Mutating a minibinder against septicolysin

The target is septicolysin from Prevotellaceae.

Target sequence: MKLSEALSLRKDLQTRITQLASRLDNNVVSQEGDEPAENPKELLAELKSCIEQFEYYIYCINATNMQVTNDKGVPLTKLLAKREALSRHIQVLQGVFNTASSVGSNNRYSRTEIKSVANIDIKPLRKQVDELSQQYRLLDIEIQTMNFKYDLIEE

Starting binder sequence: GLSKSKRKTLRDLRAQVDTVKKQAKEFIKNNPGSSGSDAISDSLFPLDDYMSLIDELENSDDDDEEDIEKKFDDIEEKEDLMFSLQYFIKKQSQ

Computed backbone of the complex, before any changes:
């Protein structure tokens, strides 16, 4: 199967485990004399099977991410780390931009005569956020391309 | 400014994205709930991001020719997304 399919199956298993948890909560206790709508022993067996498959796909996906490379020989796991780092960097800088851009509004609502000032030039900051956002989108497209291109390495 | 040749290439890339997006949506409609359909559904957002990169370059006021050339090359290099996705859809349909 393709790596993209394995990622979707792992996500589906997470959803099924969450649903089984809810079904177990509804069926492990019943009123005296009543039978549960679903057999809790069968639900627990299904849960164990889903957990075992989930562990398998987590391992195989991680192993595949470490071995497949882009055209420059960079492993997918490094590209995933770069995407996570870019995402966090953009998030923080966007927050800084929003704070610095609010100085005029905050001064109008302040009850003190001492005004706030922006200690950073927001124009270069906005440009940096835009450039990082373009890098993130290009990297995400590359990662997605690799997910469709490469097969999952299975045991 | 973008050259006339580069604008044509971007228009051709846009048309390819639209074609792949239509093929992806048709496959999802005809194959609900499959792992292939779910994987393709996750790729619709990256296709929209690719379109946004094209739009941003076409509408840019940037007159730094080196910067324009780099952005164009970056966009052109990522066209493999469309080929990989089309091949994947074809294999899922067999």
């Amino acid at each position: 199967m393709k790596l993209s399919e394995a990622l979707s199956l792992r996500k589906d298993l997470q959803t099924r485990i969450t649903q089984l948890a809810s079904r177990l909560d509804n069926n492990v206790v019943s009123q005296e004399g009543d039978e549960p709508a679903e057999n809790p022993k069968e639900l627990l067996a299904e849960l164990k099977s889903c957990i075992e498959q989930f562990e398998y796909y987590i391992y195989c996906i991680n192993a595949t991410n470490m071995q497949v490379t882009n055209d420059k020989g960079v492993p997918l796991t490094k590209l995933l780390a770069k995407r996570e780092a870019l995402s966090r960097h953009i998030q923080v800088l966007q927050g800084v931009f929003n704070t610095a851009s609010s100085v005029g509004s905050n001064n109008r609502y302040s009850r003190t005569e001492i005004k706030s000032v922006a200690n950073i030039d927001i124009k270069p900051l906005r440009k940096q956020v835009d450039e990082l956002s373009q890098q993130y989108r290009l990297l995400d497209i590359e990662i997605q391309t690799m997910n469709f291109k490469y097969d999952l390495i299975e045991e | 400014g973008l050259s006339k040749s580069k604008r044509k290439t971007l228009r051709d890339l846009r048309a390819q994205v639209d074609t792949v997006k239509k093929q992806a949506k048709e496959f999802i409609k005809n194959n609900p709930g499959s792992s292939g359909s779910d994987a393709i559904s996750d790729s619709l957002f990256p296709l929209d991001d690719y379109m946004s990169l094209i739009d941003e370059l076409e509408n840019s006021d940037d007159d730094d020719e080196e910067d324009i050339e780099k952005k164009f090359d970056d966009i052109e290099e990522k066209e493999d997304l469309m080929f990989s996705l089309q091949y994947f859809i074809k294999k899922q349909s067999q």

All structures and binding effects described here are computed predictions, not measurements.

The first design, with binder mutations S52R, E56V and S84A, is predicted to weaken binding greatly, and it yields no reliable complex. In the starting binder, S52 hydrogen-bonds to target R137, while E56 forms a salt bridge with R137 and a hydrogen bond to Q134. Adding a positive charge and removing a negative one beside that arginine is a likely problem. S84 only grazes target T145, F148 and K149.

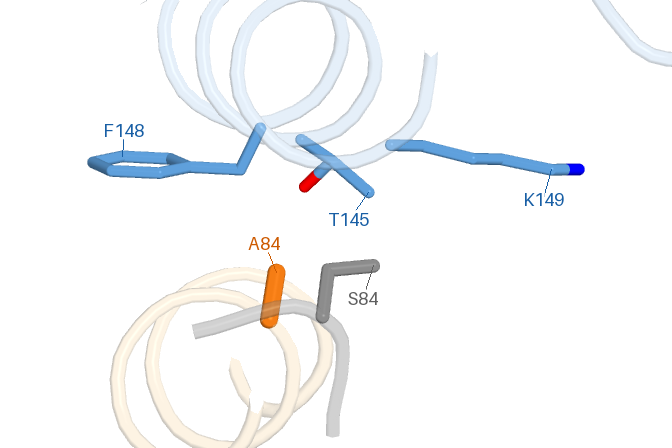
S84A beside target T145, F148 and K149, with the old side chain in gray, the new one in orange and target residues in blue. Each close-up shows one of several predicted models, with close polar atoms joined by dashes; the text follows the consensus of the predictions, so the two can differ.

For G36K with D38E, the predicted binding verdict is strongly unfavorable. Both sit in the binder's second helix, where G36 brushes target E5 and D38 brushes S8. Longer side chains may crowd this spot, but the model finds no dependable placement to confirm that.

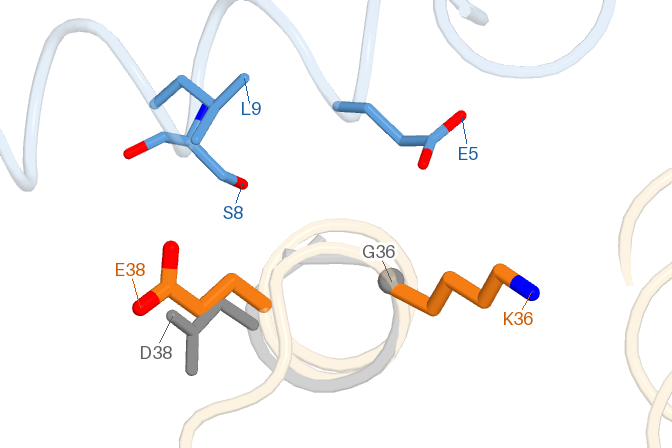
G36K and D38E overlaid on the earlier pose, near target E5, S8 and L9.

Scoring S34T, S35G and D49F suggests poorer binding to the target. Binder D49 lies against target R137 but close to the like-charged D140, whereas F49 packs on R137, L138 and I141. G35 trades packing on L9 for backbone hydrogen bonds to S8 and D12, and the loop residue T34 just reaches D12. The binder also shifts, gaining contacts with target I141, F148 and K149 but losing those of A39 with S4 and S8 and of D42 with K11. These losses may outweigh the gains.

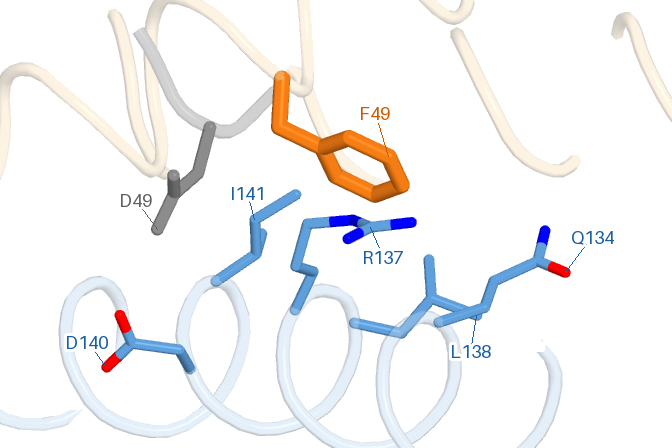
D49F with target Q134, R137, L138, D140 and I141.

Variant D49F/F88W behaves in the model as a severely compromised binder. F88, in the binder's third helix, rests on target K2, E5 and F148. The design enlarges this ring and adds another at position 49, but without a credible complex the contacts cannot show which is at fault.

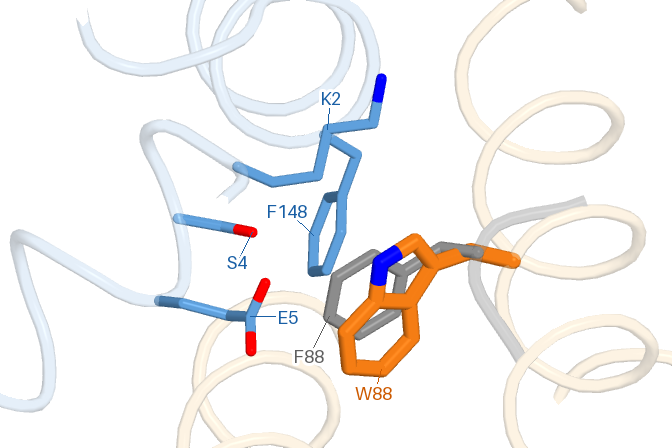
F88W overlaid on the earlier pose, near target K2, S4, E5 and F148.

Pairing D49F with S84V is predicted to weaken binding sharply, again with no trustworthy pose. Both replace small polar side chains with hydrophobic ones, beside target R137 and F148 respectively. D49F recurs in these setbacks, but always with other mutations. The starting binder remains the best design so far.

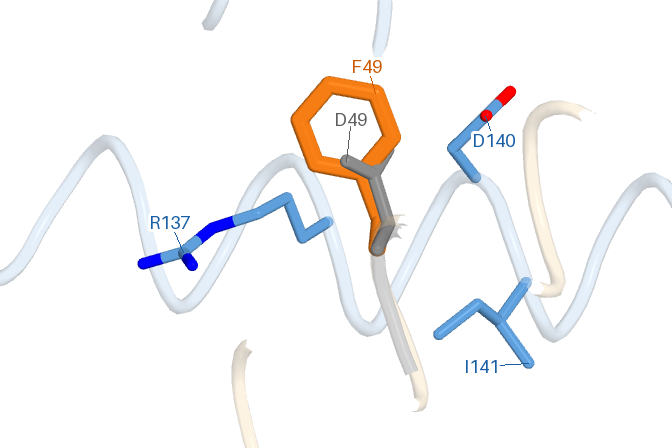
D49F overlaid on the earlier pose, near target R137, D140 and I141.

Looking at L53A with K78A, the computed verdict is very unfavorable, and the binder finds no settled position. Its L53 packs on target Q134, R137 and L138, and its K78 on L138, I141 and E142. Even lysine offers a long hydrocarbon stretch for packing, so two alanines probably leave this hydrophobic patch poorly covered.

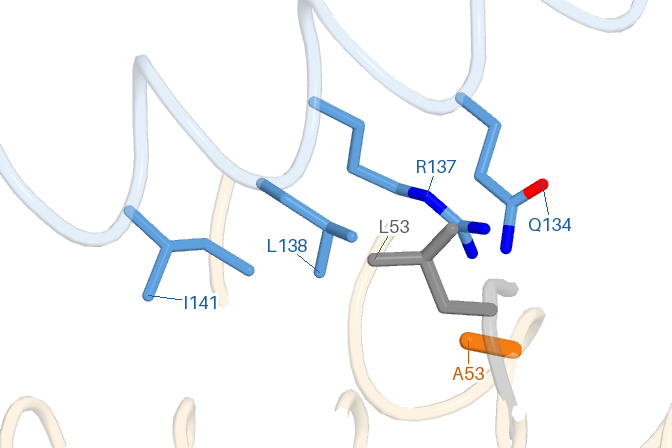
L53A with target Q134, R137, L138 and I141.

Scoring S84V with F88W suggests better binding. V84 packs on target F148, which the serine only skimmed, and W88 keeps the contacts with K2, E5 and F148. Binder I40 also reaches F148 and K78 gains a salt bridge with E142, while S35, D80 and Q92 loosen their hold on target L9, T145 and E5. Fuller hydrophobic cover of F148 is a plausible reason for the gain. Both mutations carry forward in what is now the best design so far.

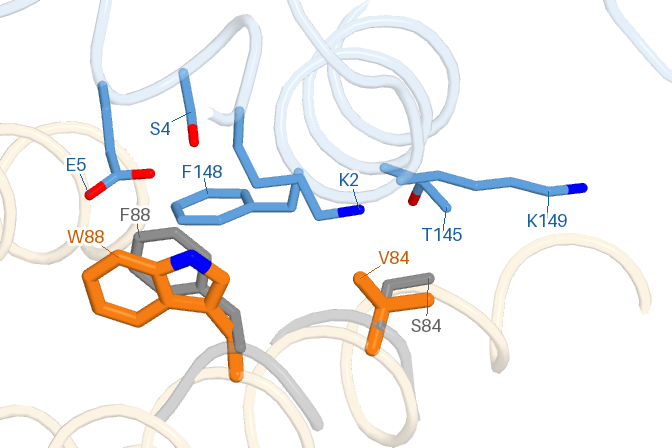
F88W and S84V with target K2, S4, E5, T145, F148 and K149.

Variant D42N/D49F/D80E is modelled as a much poorer binder, with no reliable complex. D42N removes the charge behind the binder's salt bridge with target K11. D49F puts a ring beside R137, and D80E lengthens an acid that has only a glancing contact with T145.

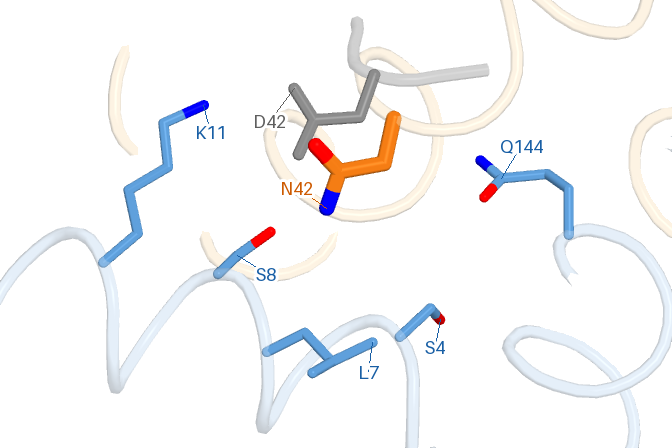
D42N overlaid on the earlier pose, near target S4, L7, S8, K11 and Q144.

D49F with D80E is predicted to weaken binding. The new contacts do not explain this: F49 packs on target Y136, R137, D140 and I141, and E80 packs on T145 and forms a salt bridge with K149. The loss is milder than in the previous design, which differs only by D42N, so the charge on binder D42 appears useful here.

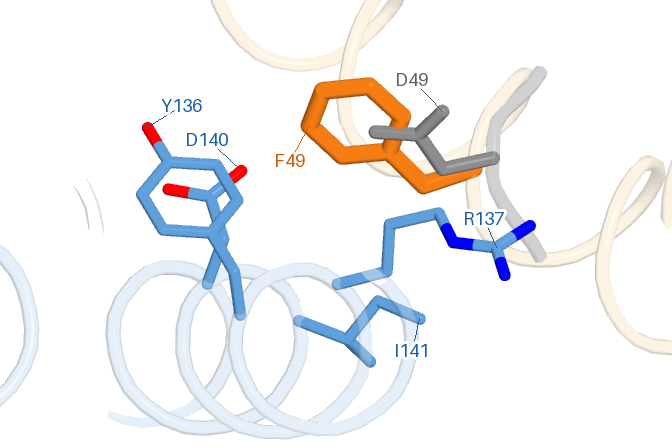
D49F with target Y136, R137, D140 and I141.

For A39E, D42E and L81Y, the predicted verdict is strongly unfavorable, and no convincing pose emerges. Binder A39 lies against target S4 and F148, with its backbone hydrogen-bonded to S8, and L81 packs on I141 and Q144. Larger side chains may not fit these places. D42E keeps its charge but could alter the geometry of the bridge to K11.

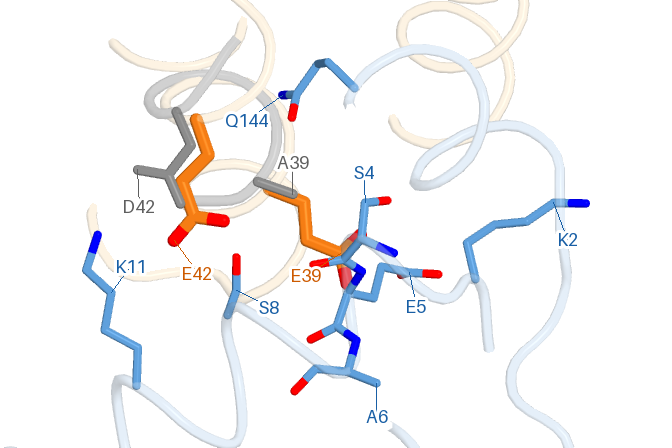
A39E and D42E overlaid on the earlier pose, near target S4, E5, S8, K11 and Q144.

Scoring A39K, S43Y and L81S suggests far poorer binding, with the binder's placement left uncertain. The design adds bulk at A39 and at S43, which sits against target Q144 and F148, while shortening the leucine that covers I141. Designs with either charge at position 39 have now fared badly, which hints that size is the issue, though both also change L81.

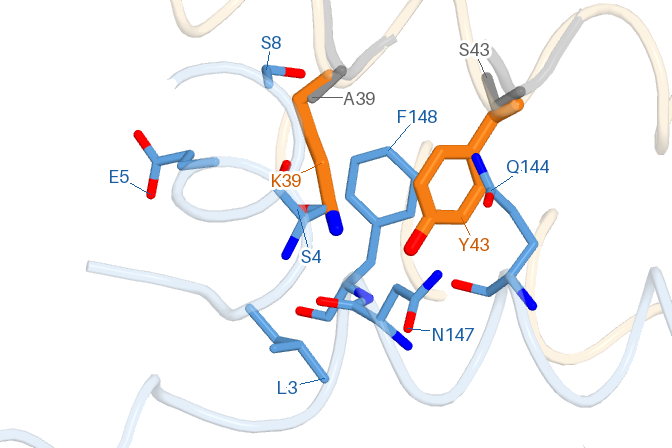
A39K and S43Y overlaid on the earlier pose, near target S4, E5, S8, Q144 and F148.

Variant L53F/D80P behaves as a badly compromised binder in the prediction and has no dependable pose. A rigid ring may fit less well than leucine among target Q134, R137 and L138. Proline lacks the backbone NH that a helix needs, so at position 80 it may also distort the binder's third helix.

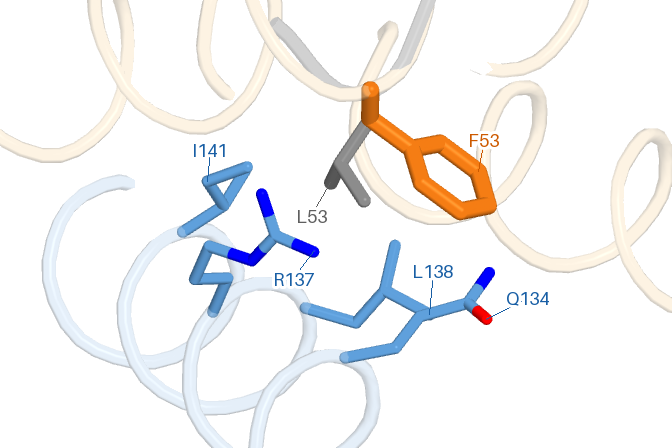
L53F overlaid on the earlier pose, near target Q134, R137, L138 and I141.

Together, D49N, L81H and V84T are expected to weaken binding greatly, and the model cannot place the binder with confidence. D49N removes the charge near target D140, but L81H and V84T put polar groups where the binder packs on I141 and F148. Those hydrophobic side chains probably make poor partners for them.

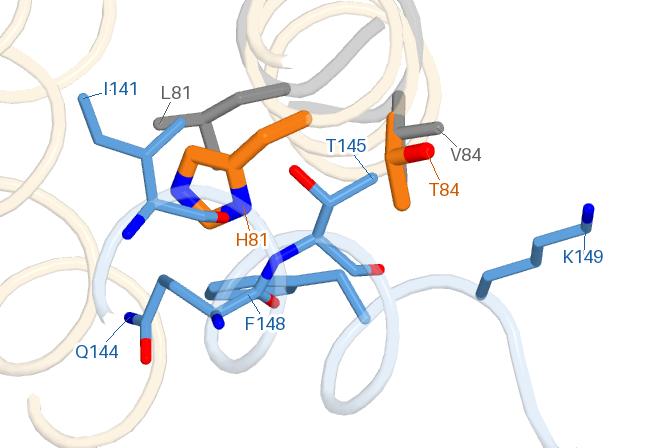
L81H and V84T overlaid on the earlier pose, near target I141, Q144, T145, F148 and K149.

Looking at P46A, D49F and D80E, the computed verdict is favorable. A46 packs on target I141 and Q144 just as proline did. F49 removes the like-charge pairing with D140 and packs on Y136, R137, D140 and I141, while E80 reaches T145 and K149. Binder S43 loses its contact with Q144, and K78 its salt bridge with E142.

D49F and D80E scored worse without P46A, so the alanine makes the difference in this combination. Since its partners are unchanged, it may act by letting the second helix adopt a more regular shape that accommodates F49. All three mutations join the best design so far.

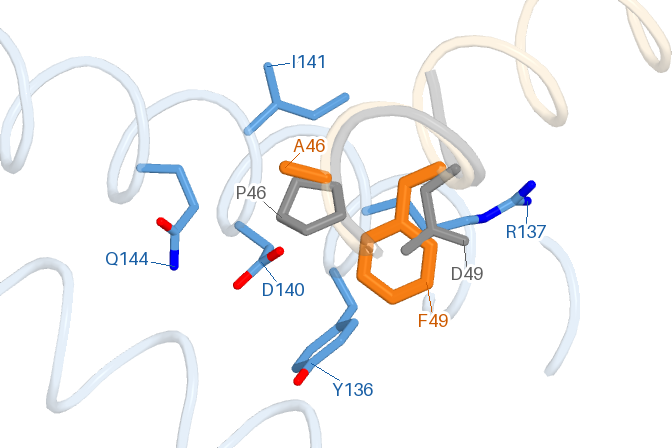
D49F and P46A with target Y136, R137, D140, I141 and Q144.

Scoring D42N with Q92H suggests poorer binding. N42 gives up the salt bridge with target K11 and only brushes S8 and Q144, while position 92 stays at the fringe of E5 with either side chain. The lost charge pair is the likelier cause, in line with the earlier D42N comparison.

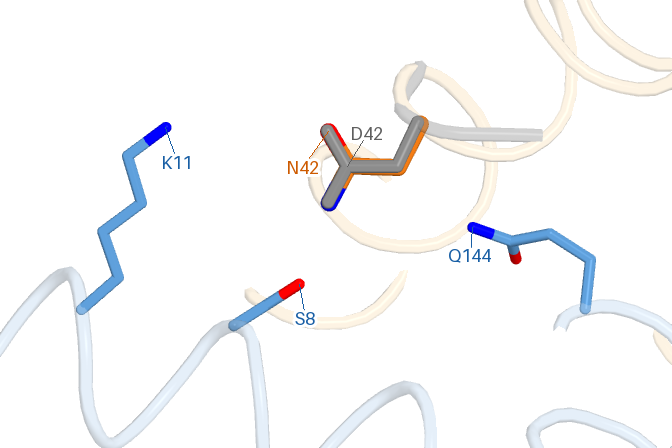
D42N with target S8, K11 and Q144.

Variant I40V/D74M/Q92Y is predicted to be a much weaker binder and gives no credible complex. I40V shortens a binder side chain that packs on target F148, D74M replaces an acid lying against L138, and Q92Y adds a ring near E5. Thinner cover of F148 may contribute, but the effects cannot be separated.

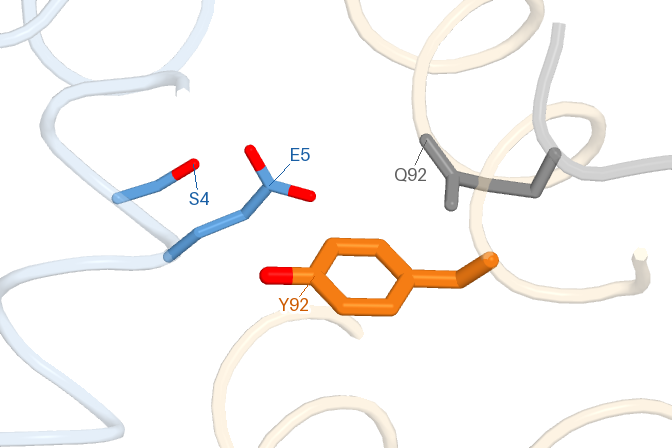
Q92Y with target S4 and E5.

S35G with S43G is predicted to improve binding. S35 only skims target E5, S8 and L9, whereas G35 makes a backbone hydrogen bond to S8, a contact that binder A39 loses. G43 touches F148 more lightly than the serine did, and V84 moves from T145 to K149. Glycine usually costs helix stability, but here the missing side chains may let the second helix settle better against the target. The pair is kept, giving a new best design so far.

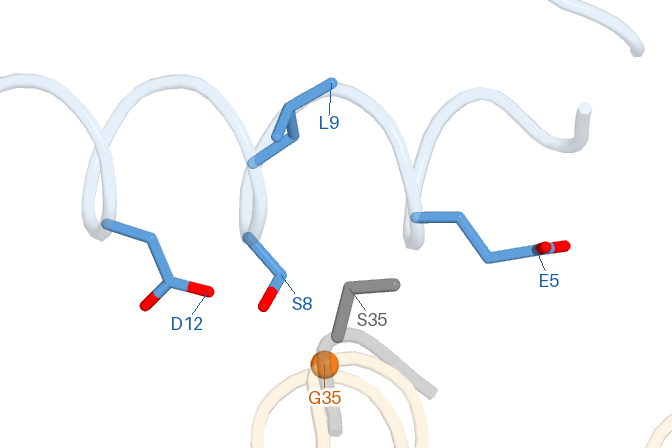
S35G with target E5, S8, L9 and D12.

For G36K with Y50F, the predicted verdict is strongly unfavorable, with no reliable pose. Binder G36 has no consistent target contact, and Y50F keeps the ring that packs on target I141, removing only its hydroxyl. The old contacts do not explain the loss, although both designs containing G36K fare badly.

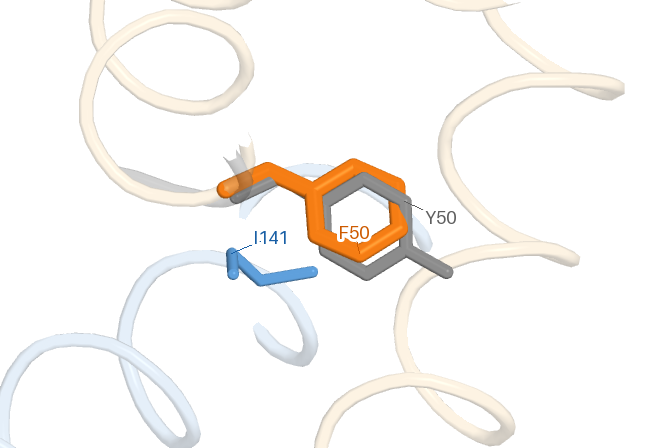
Y50F overlaid on the earlier pose, near target I141.

The best design overall carries S35G, S43G, P46A, D49F, D80E, S84V and F88W. It is predicted to bind far better than the starting binder, and its interface is modelled with confidence.

Final binder sequence: GLSKSKRKTLRDLRAQVDTVKKQAKEFIKNNPGSGGSDAISDGLFALDFYMSLIDELENSDDDDEEDIEKKFDDIEEKEELMFVLQYWIKKQSQ

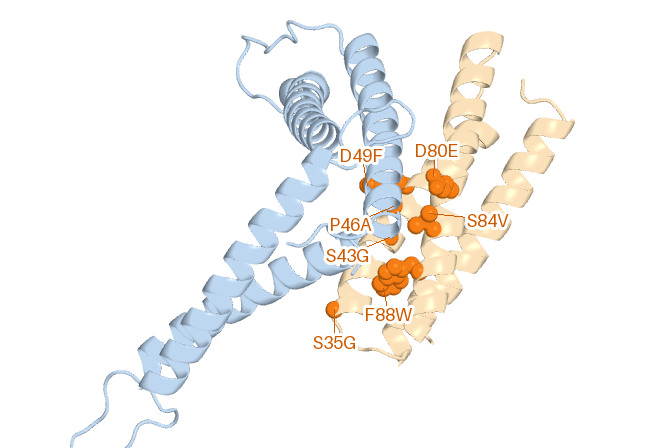
The final complex, with the target in pale blue, the binder in pale orange and side chains that differ from the start as orange spheres.

The predictions favor a binder that covers the hydrophobic side of the target helix carrying L138, I141 and F148. Binder L53, Y50, L81 and the long chain of K78 lie over the L138 and I141 patch, while I40, V84, L85 and W88 surround F148. A phenylalanine at 49 extends this packing toward target Y136, but is favored only in designs that also have alanine in place of P46. Small residues suit binder positions 35, 39, 43 and 46, and glycine is the safer choice at 36.

Around this core, the predictions favor acids facing the target's basic residues: binder E56 at R137, E80 at K149, and an acid near K11. D42 fills that last role in earlier designs, and D38 does so in the final model. Binder K78 pairs with target E142, and S52 and W88 hydrogen-bond to R137 and E5.

The changes to avoid are bulk at the small positions, polar or shortened side chains over the hydrophobic patches, loss of the paired acids, and proline within the contacting helices. Most of these were tried only in combination, so they are patterns in the predictions rather than proven effects of single residues.